Target, an HNH endonuclease from Chloroflexota (possibly a single domain of it): MKFKLIRPTLETPFHIDWAWFDRNHLNAESFVRGQLCYSCHQRFEKGLAVEEVDHIDPETGEVIRMDSLRESILAHCQMQPDYLAPDVPVMQAILRVFLANNNQPLTAVGLSQRLRRSDAETLLRLLTASGVQNGVVPVKL

Starting design, an 82-residue minibinder: DKELEEAKKIAKRLKKEFGLKNLKEIKKLLQKSQEPGGYEIKEEIKKKLGLSPEEYAYAHDKLMMYLNNEKLYKKLEKAVKQ

Structure prediction before any mutation:
Amino acid sequence: MKFKLIRPTLETPFHIDWAWFDRNHLNAESFVRGQLCYSCHQRFEKGLAVEEVDHIDPETGEVIRMDSLRESILAHCQMQPDYLAPDVPVMQAILRVFLANNNQPLTAVGLSQRLRRSDAETLLRLLTASGVQNGVVPVKL
Amino acid sequence: DKELEEAKKIAKRLKKEFGLKNLKEIKKLLQKSQEPGGYEIKEEIKKKLGLSPEEYAYAHDKLMMYLNNEKLYKKLEKAVKQ
């Protein structure tokens, strides 16, 4: 007994499925490290530990526990001019959007609005072409 | 057809400009260009191929679409080999 997969549409939300990395024997940490700006990446190369740290939301003052890679992206890398620069490949830029928004689901329309360089139809085709990239999949119903 | 020809042209240019032997070396170059510290590689690709930032991002996504799928990889490999 097999259910047919529904083809994603412009209304289909996507997110990062972290379990996808495990299922495919990939290291999710390595993918996240790849999104660090150069200076933050150098700090981890020089021995800054990947560990749980406190992140203080700059708008609310809330303290949230998260790993130090994610915290570096939220606190520094996402604010750099190169984070979503035009020369960042679109699939990498999509990953960076989800890392910056706490993995809140977005449709191709929502991604298009944030990236401002590809229309939603183009993003949908890229997200659904030739398999899963960077763990970005439709949210399961 | 047109998609494959476009990918083939990009791959052949990268092979020529960077002295690469095969698609695996192209994939490695592109992966390194995405890593932190890959800025110089990214700039060199844009310079040698005469690409704007947006054209680089497109070329990268186009090639990786072929390089990350077994069927498409074989199609591109065959097309580039001729």

The starting site centred on a target loop from Pro86 to Pro89 and the helix just after it. Lys42 and Lys46, in the binder's third helix, formed salt bridges with target Asp87. The binder's fourth helix lay along that loop, with its Asp61 hydrogen bonding to the backbone of target Val90 and Met91. Binder Gln34 met target Pro89 and Gln92, while binder Pro36 rested against target Gly34, Tyr38 and His41. All structures here were computer models, and the outcomes were predicted from them, not measured. Each variant was made from the parent, meaning the best design up to that point.

Changing alanine 57 to proline and asparagine 68 to leucine gave a variant that scored far below the parent. Both positions were in the binder's fourth helix, where Ala57 had sat against target Asp87 and Asn68 had only grazed target Gln133. The variant could not be placed on the target with confidence. Proline lacks the backbone NH that a helix relies on, so a distorted helix is a plausible cause, though the two changes were not separated.

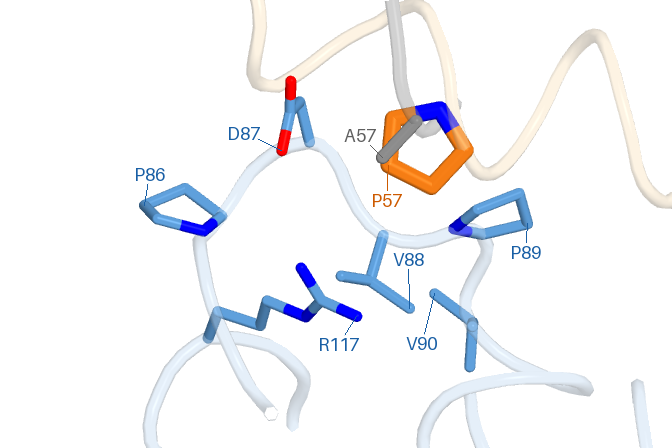
Binder alanine 57 to proline, with the old side chain in gray, the new one in orange, and target residues including Pro86, Asp87 and Pro89 in blue. Only one of the repeated predictions is pictured each time, with dashes for its possible hydrogen bonds; a bond that most other predictions lack is treated as absent in the text.

Histidine 60 to valine scored above the parent and was carried forward. In the fourth helix, both side chains leaned on target Pro89, and a small nonpolar group may suit that proline ring better than a polar imidazole does. Binder Asn69 also gained a hydrogen bond to the backbone of target Ser130, so the benefit need not have been purely local.

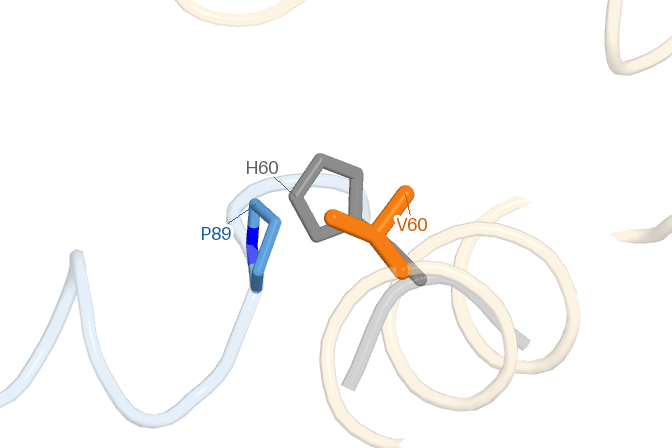
Binder histidine 60 to valine, beside target Pro89.

With aspartate 61 changed to serine, the design scored below the parent. Serine still hydrogen bonded to the backbone of target Val90 and Met91 and touched Val90, but lost contact with Pro89. Added packing from binder Pro36, Lys46 and Tyr56 did not compensate. Backbone NH groups at the start of a helix often favor a negative partner, which may explain aspartate's advantage.

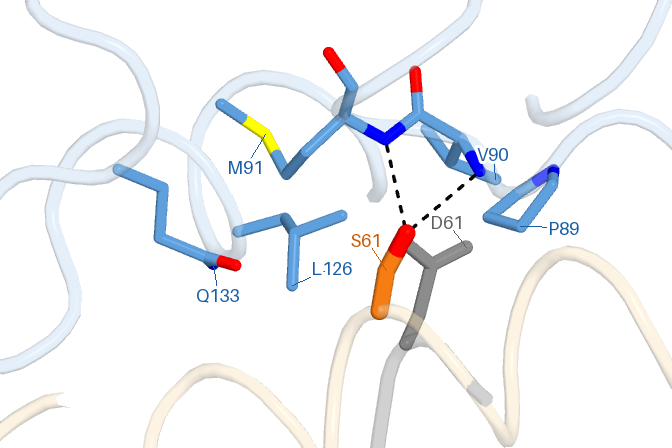
Binder aspartate 61 to serine, near target Pro89, Val90 and Met91.

Glutamine 34 to arginine, paired with asparagine 69 to tyrosine, scored below the parent. In the binder's second helix, Arg34 simply reproduced glutamine's contacts with target Pro89 and Gln92. Binder loop residue 69 exchanged its hydrogen bond to the target's Ser130 backbone for one to Val132, and lay against Gly131 and Gln133. These contacts offered no clear reason for the drop.

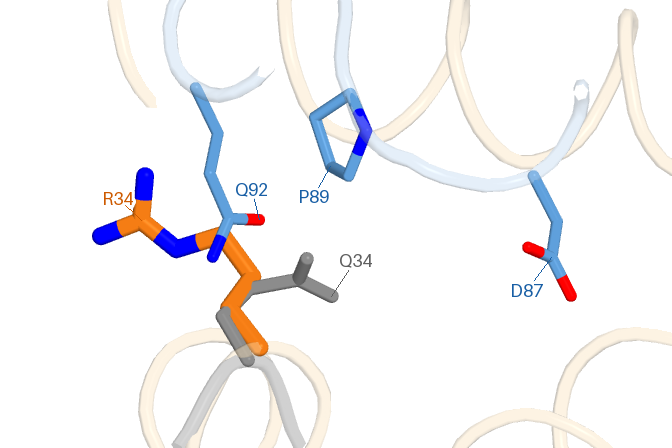
Binder glutamine 34 to arginine, with target Asp87, Pro89 and Gln92.

Glutamine 34 to isoleucine, paired with proline 36 to glutamate, scored above the parent, and both changes joined Val60 in the new parent. Binder Ile34 left target Pro89 to nestle against Phe31 and Gln92, its backbone now bonding to target Gln35. In the adjoining binder loop, Glu36 made backbone hydrogen bonds with target Ser30 and a salt bridge with Arg33, while touching His41 and approaching the like-charged Glu45.

The unchanged binder Glu35 also engaged target Ser30 and Phe31, although binder Tyr56 lost contact with target Asp87 and binder Asn69 lost its hydrogen bond. Replacing proline frees a backbone NH, and isoleucine offers a greasy surface to an aromatic ring. Either could have encouraged this new arrangement.

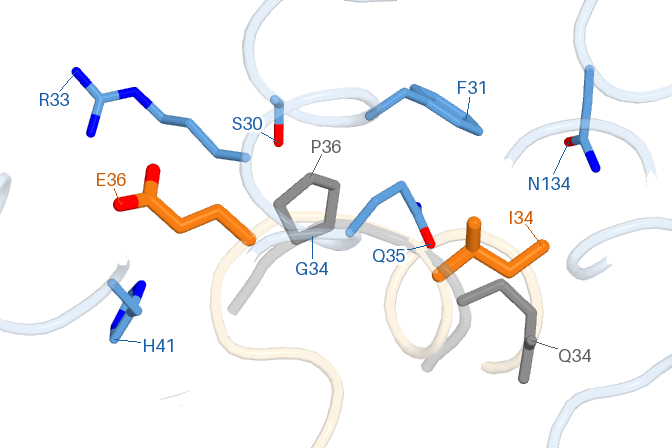
Binder glutamine 34 to isoleucine and proline 36 to glutamate, with the old binder laid onto the new pose near target Ser30, Phe31, Arg33 and Gln35.

Alanine 57 to lysine scored about level with the parent, so alanine stayed. The longer side chain reached target Pro86 and Val88 as well as Asp87, but binder Asp61 lost its bond to target Met91, and binder Glu36 came off target His41. There seemed to be room for a large, flexible residue, with gains and losses perhaps cancelling.

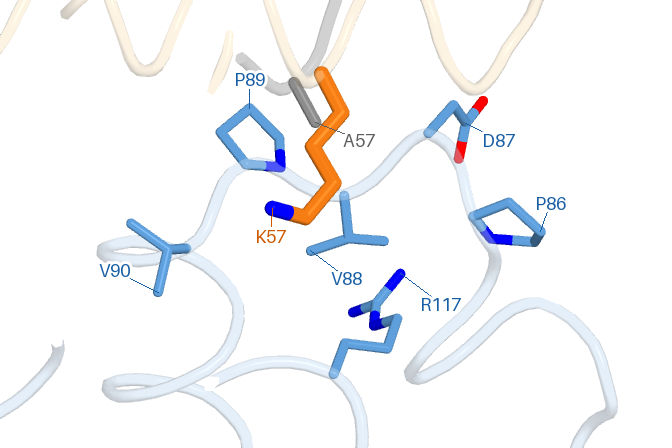
Binder alanine 57 to lysine, alongside target Pro86, Asp87 and Val88.

Changing isoleucine 34 to threonine made no real difference and was not kept. Threonine preserved the packing against target Phe31 and Gln92 and the backbone bond to Gln35. Both residues branch at the beta carbon, suggesting that shape may have mattered more here than isoleucine's extra hydrophobic surface.

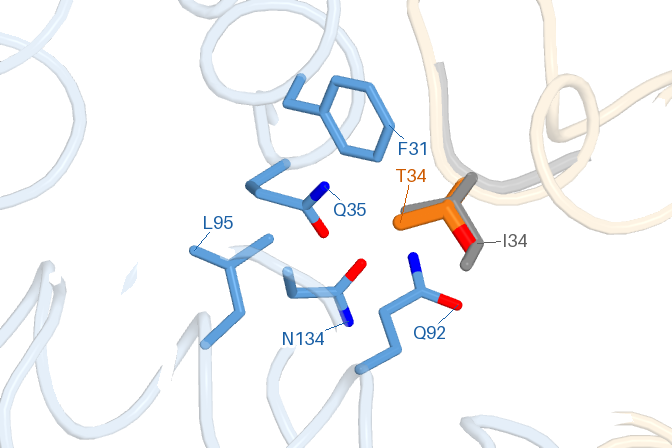
Binder isoleucine 34 to threonine, among target Phe31, Gln35 and Gln92.

The methionine 65 to phenylalanine variant scored on a par with the parent, which was retained. From the binder's fourth helix, methionine had touched target Ala129, whereas the ring also reached Arg125, Leu126 and Ser130. Covering more of this surface did not translate into stronger predicted binding.

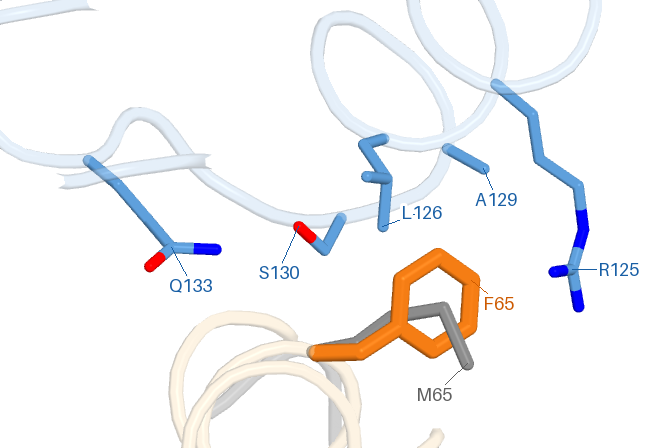
Binder methionine 65 to phenylalanine, with target Arg125, Leu126, Ala129 and Ser130.

Together, glutamate 35 to tyrosine and lysine 46 to asparagine scored far below the parent. Binder Tyr35 stayed against target Phe31 but lost the hydrogen bond to Ser30, and the neighbouring binder Glu36 lost some of its hold on target Ser30 and Arg33. Meanwhile, the short, neutral Asn46 could not replace the binder's salt bridge to target Asp87. Two separate polar anchors were disturbed at once, so this variant could not apportion the blame.

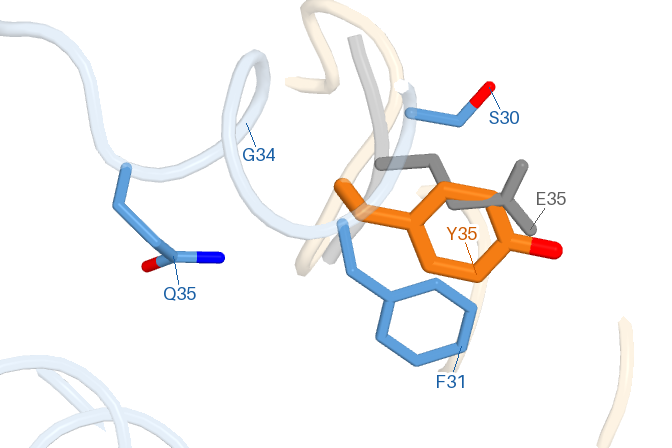
Binder glutamate 35 to tyrosine, near target Ser30 and Phe31.

Glutamate 3 to glutamine with glutamate 36 to threonine scored much like the parent, and neither was adopted. The binder's first helix gave up its salt bridge to target Arg125. Binder Thr36 lost the bridge to target Arg33, but kept the backbone bonds with Ser30, added side-chain bonds to it, and removed a negative charge near Glu45. Those two salt bridges looked dispensable, at least with these possible compensations.

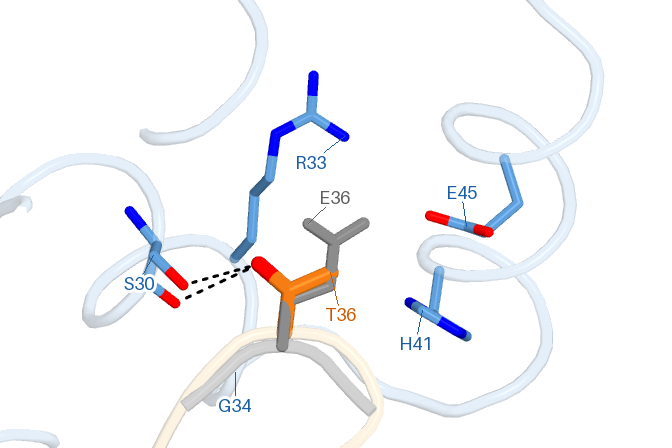
Binder glutamate 36 to threonine, with target Ser30, Arg33, His41 and Glu45.

Switching glutamate 54 to lysine left the design about even with the parent, and glutamate stayed. Early in the binder's fourth helix, either side chain rested on target Pro86. Binder Lys42 picked up a hydrogen bond to the backbone of target Asp87, to no evident benefit. Charge appeared unimportant at position 54, as might be expected opposite a proline.

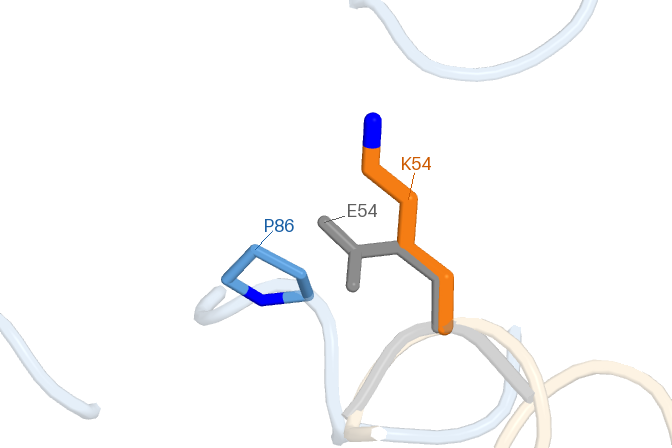
Binder glutamate 54 to lysine, next to target Pro86.

A variant combining glutamate 43 to tyrosine and asparagine 69 to serine roughly tied with the parent and was set aside. In the binder's third helix, Tyr43 removed a negative charge near target Asp87 but found no lasting contact of its own. Binder Ser69 settled against target Ser130, which asparagine had only brushed. Relieving an apparent repulsion brought no net gain in this pairing.

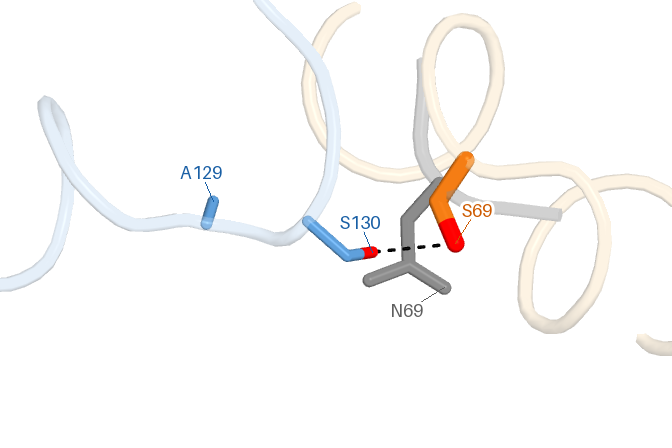
Binder asparagine 69 to serine, beside target Ala129 and Ser130.

Glutamate 36 to lysine plus glutamate 54 to tryptophan scored far below the parent. Binder Lys36 formed a salt bridge with target Glu45, but put a positive charge beside Arg33 and lost the backbone bonds with Ser30. Binder Ile34 slipped from target Phe31 back to Pro89, while binder Trp54 kept the usual contact with target Pro86. The disrupted loop made lysine the likelier culprit, although a cost from the bulky tryptophan could not be excluded.

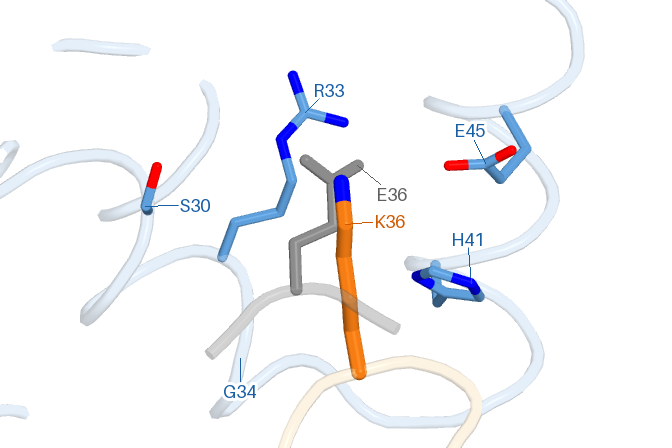
Binder glutamate 36 to lysine, among target Ser30, Arg33, His41 and Glu45.

Glutamate 54 to valine scored neither clearly above nor below the parent and was not carried forward. Valine only skimmed target Pro86, and binder Pro53 lost its contact there too, while binder Lys42 gained a bond to the backbone of target Asp87. Close packing around target Pro86 therefore seemed to contribute little.

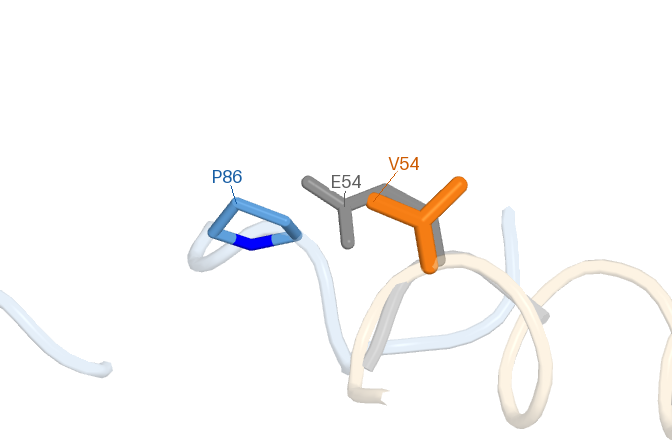
Binder glutamate 54 to valine, with target Pro86.

When lysine 46 was changed to leucine, the variant scored far below the parent. The salt bridge to target Asp87 disappeared, leucine found no stable partner, and the binder shifted on the target. Binder Lys42 stopped packing against Asp87, and binder Glu36 left target His41. This single change suggested that Lys46 helped hold the whole pose, consistent with the earlier drop when asparagine occupied that position.

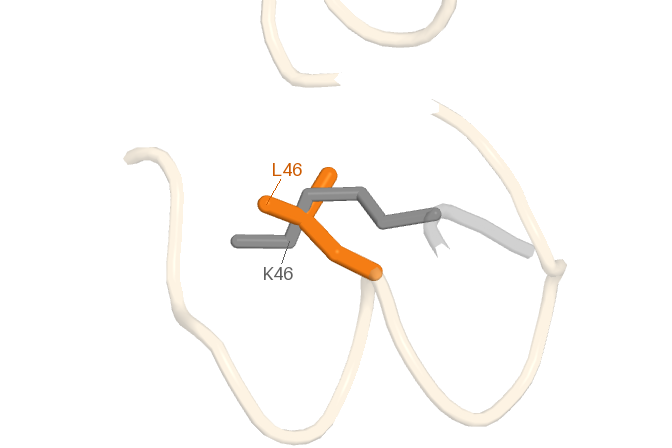
Binder lysine 46 to leucine, with the old binder laid onto the new pose and no target residue near enough to draw.

Glutamate 35 to tryptophan scored below the parent. The large ring spread across target Phe31, Gln92, Leu95, Gln133 and Asn134, but the hydrogen bond to Ser30 was gone. Binder Ile34 lost its contacts with target Phe31 and Gln35, and binder Glu36 lost its backbone pairing with target Ser30. As with tyrosine here, an aromatic side chain appeared to unsettle the loop, and the added surface did not repay that cost.

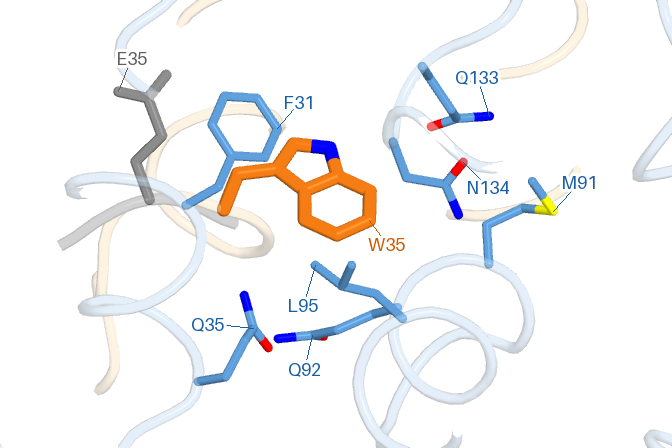
Binder glutamate 35 to tryptophan, near target Phe31, Gln92, Leu95, Gln133 and Asn134.

The best design overall carried histidine 60 to valine, glutamine 34 to isoleucine and proline 36 to glutamate. It scored far above the starting design, and its interface was predicted with confidence.

Final sequence: DKELEEAKKIAKRLKKEFGLKNLKEIKKLLQKSIEEGGYEIKEEIKKKLGLSPEEYAYAVDKLMMYLNNEKLYKKLEKAVKQ

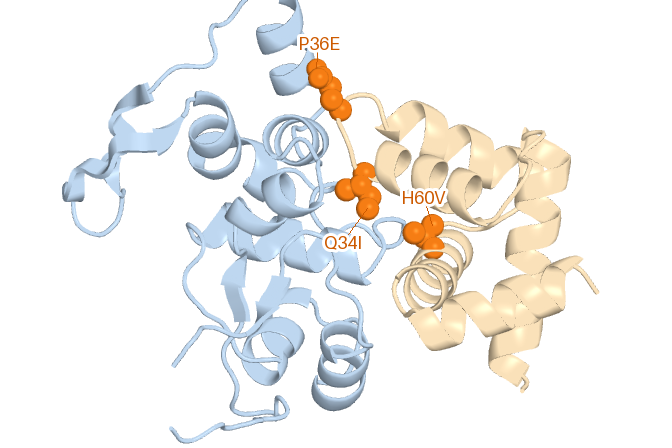
The whole final complex, with the target in pale blue, the binder in pale orange and the side chains that differ from the start as orange spheres.

The predictions favored a binder that held two patches of this target. At the patch from target Asp87 to Met91, they favored lysine at binder position 46 to pair with Asp87, a small hydrophobic residue such as valine at 60 against Pro89, and aspartate at 61 to meet the backbone of Val90 and Met91. At the patch around target Ser30, Phe31 and Arg33, they favored isoleucine or threonine at binder position 34, glutamate at 35, and a residue at 36 that preserved backbone bonding to Ser30, as glutamate and threonine did.

Binder positions 3, 43, 54, 65 and 69 each accepted a substitution without net gain, as did 57 with lysine, so wider contact or tidier charges alone earned little. The things to avoid were removing Lys46, trading Asp61 for serine and putting a large aromatic at 35. On the weaker evidence of paired changes, the predictions also disfavored proline within the binder's fourth helix and a positive charge at 36, next to target Arg33.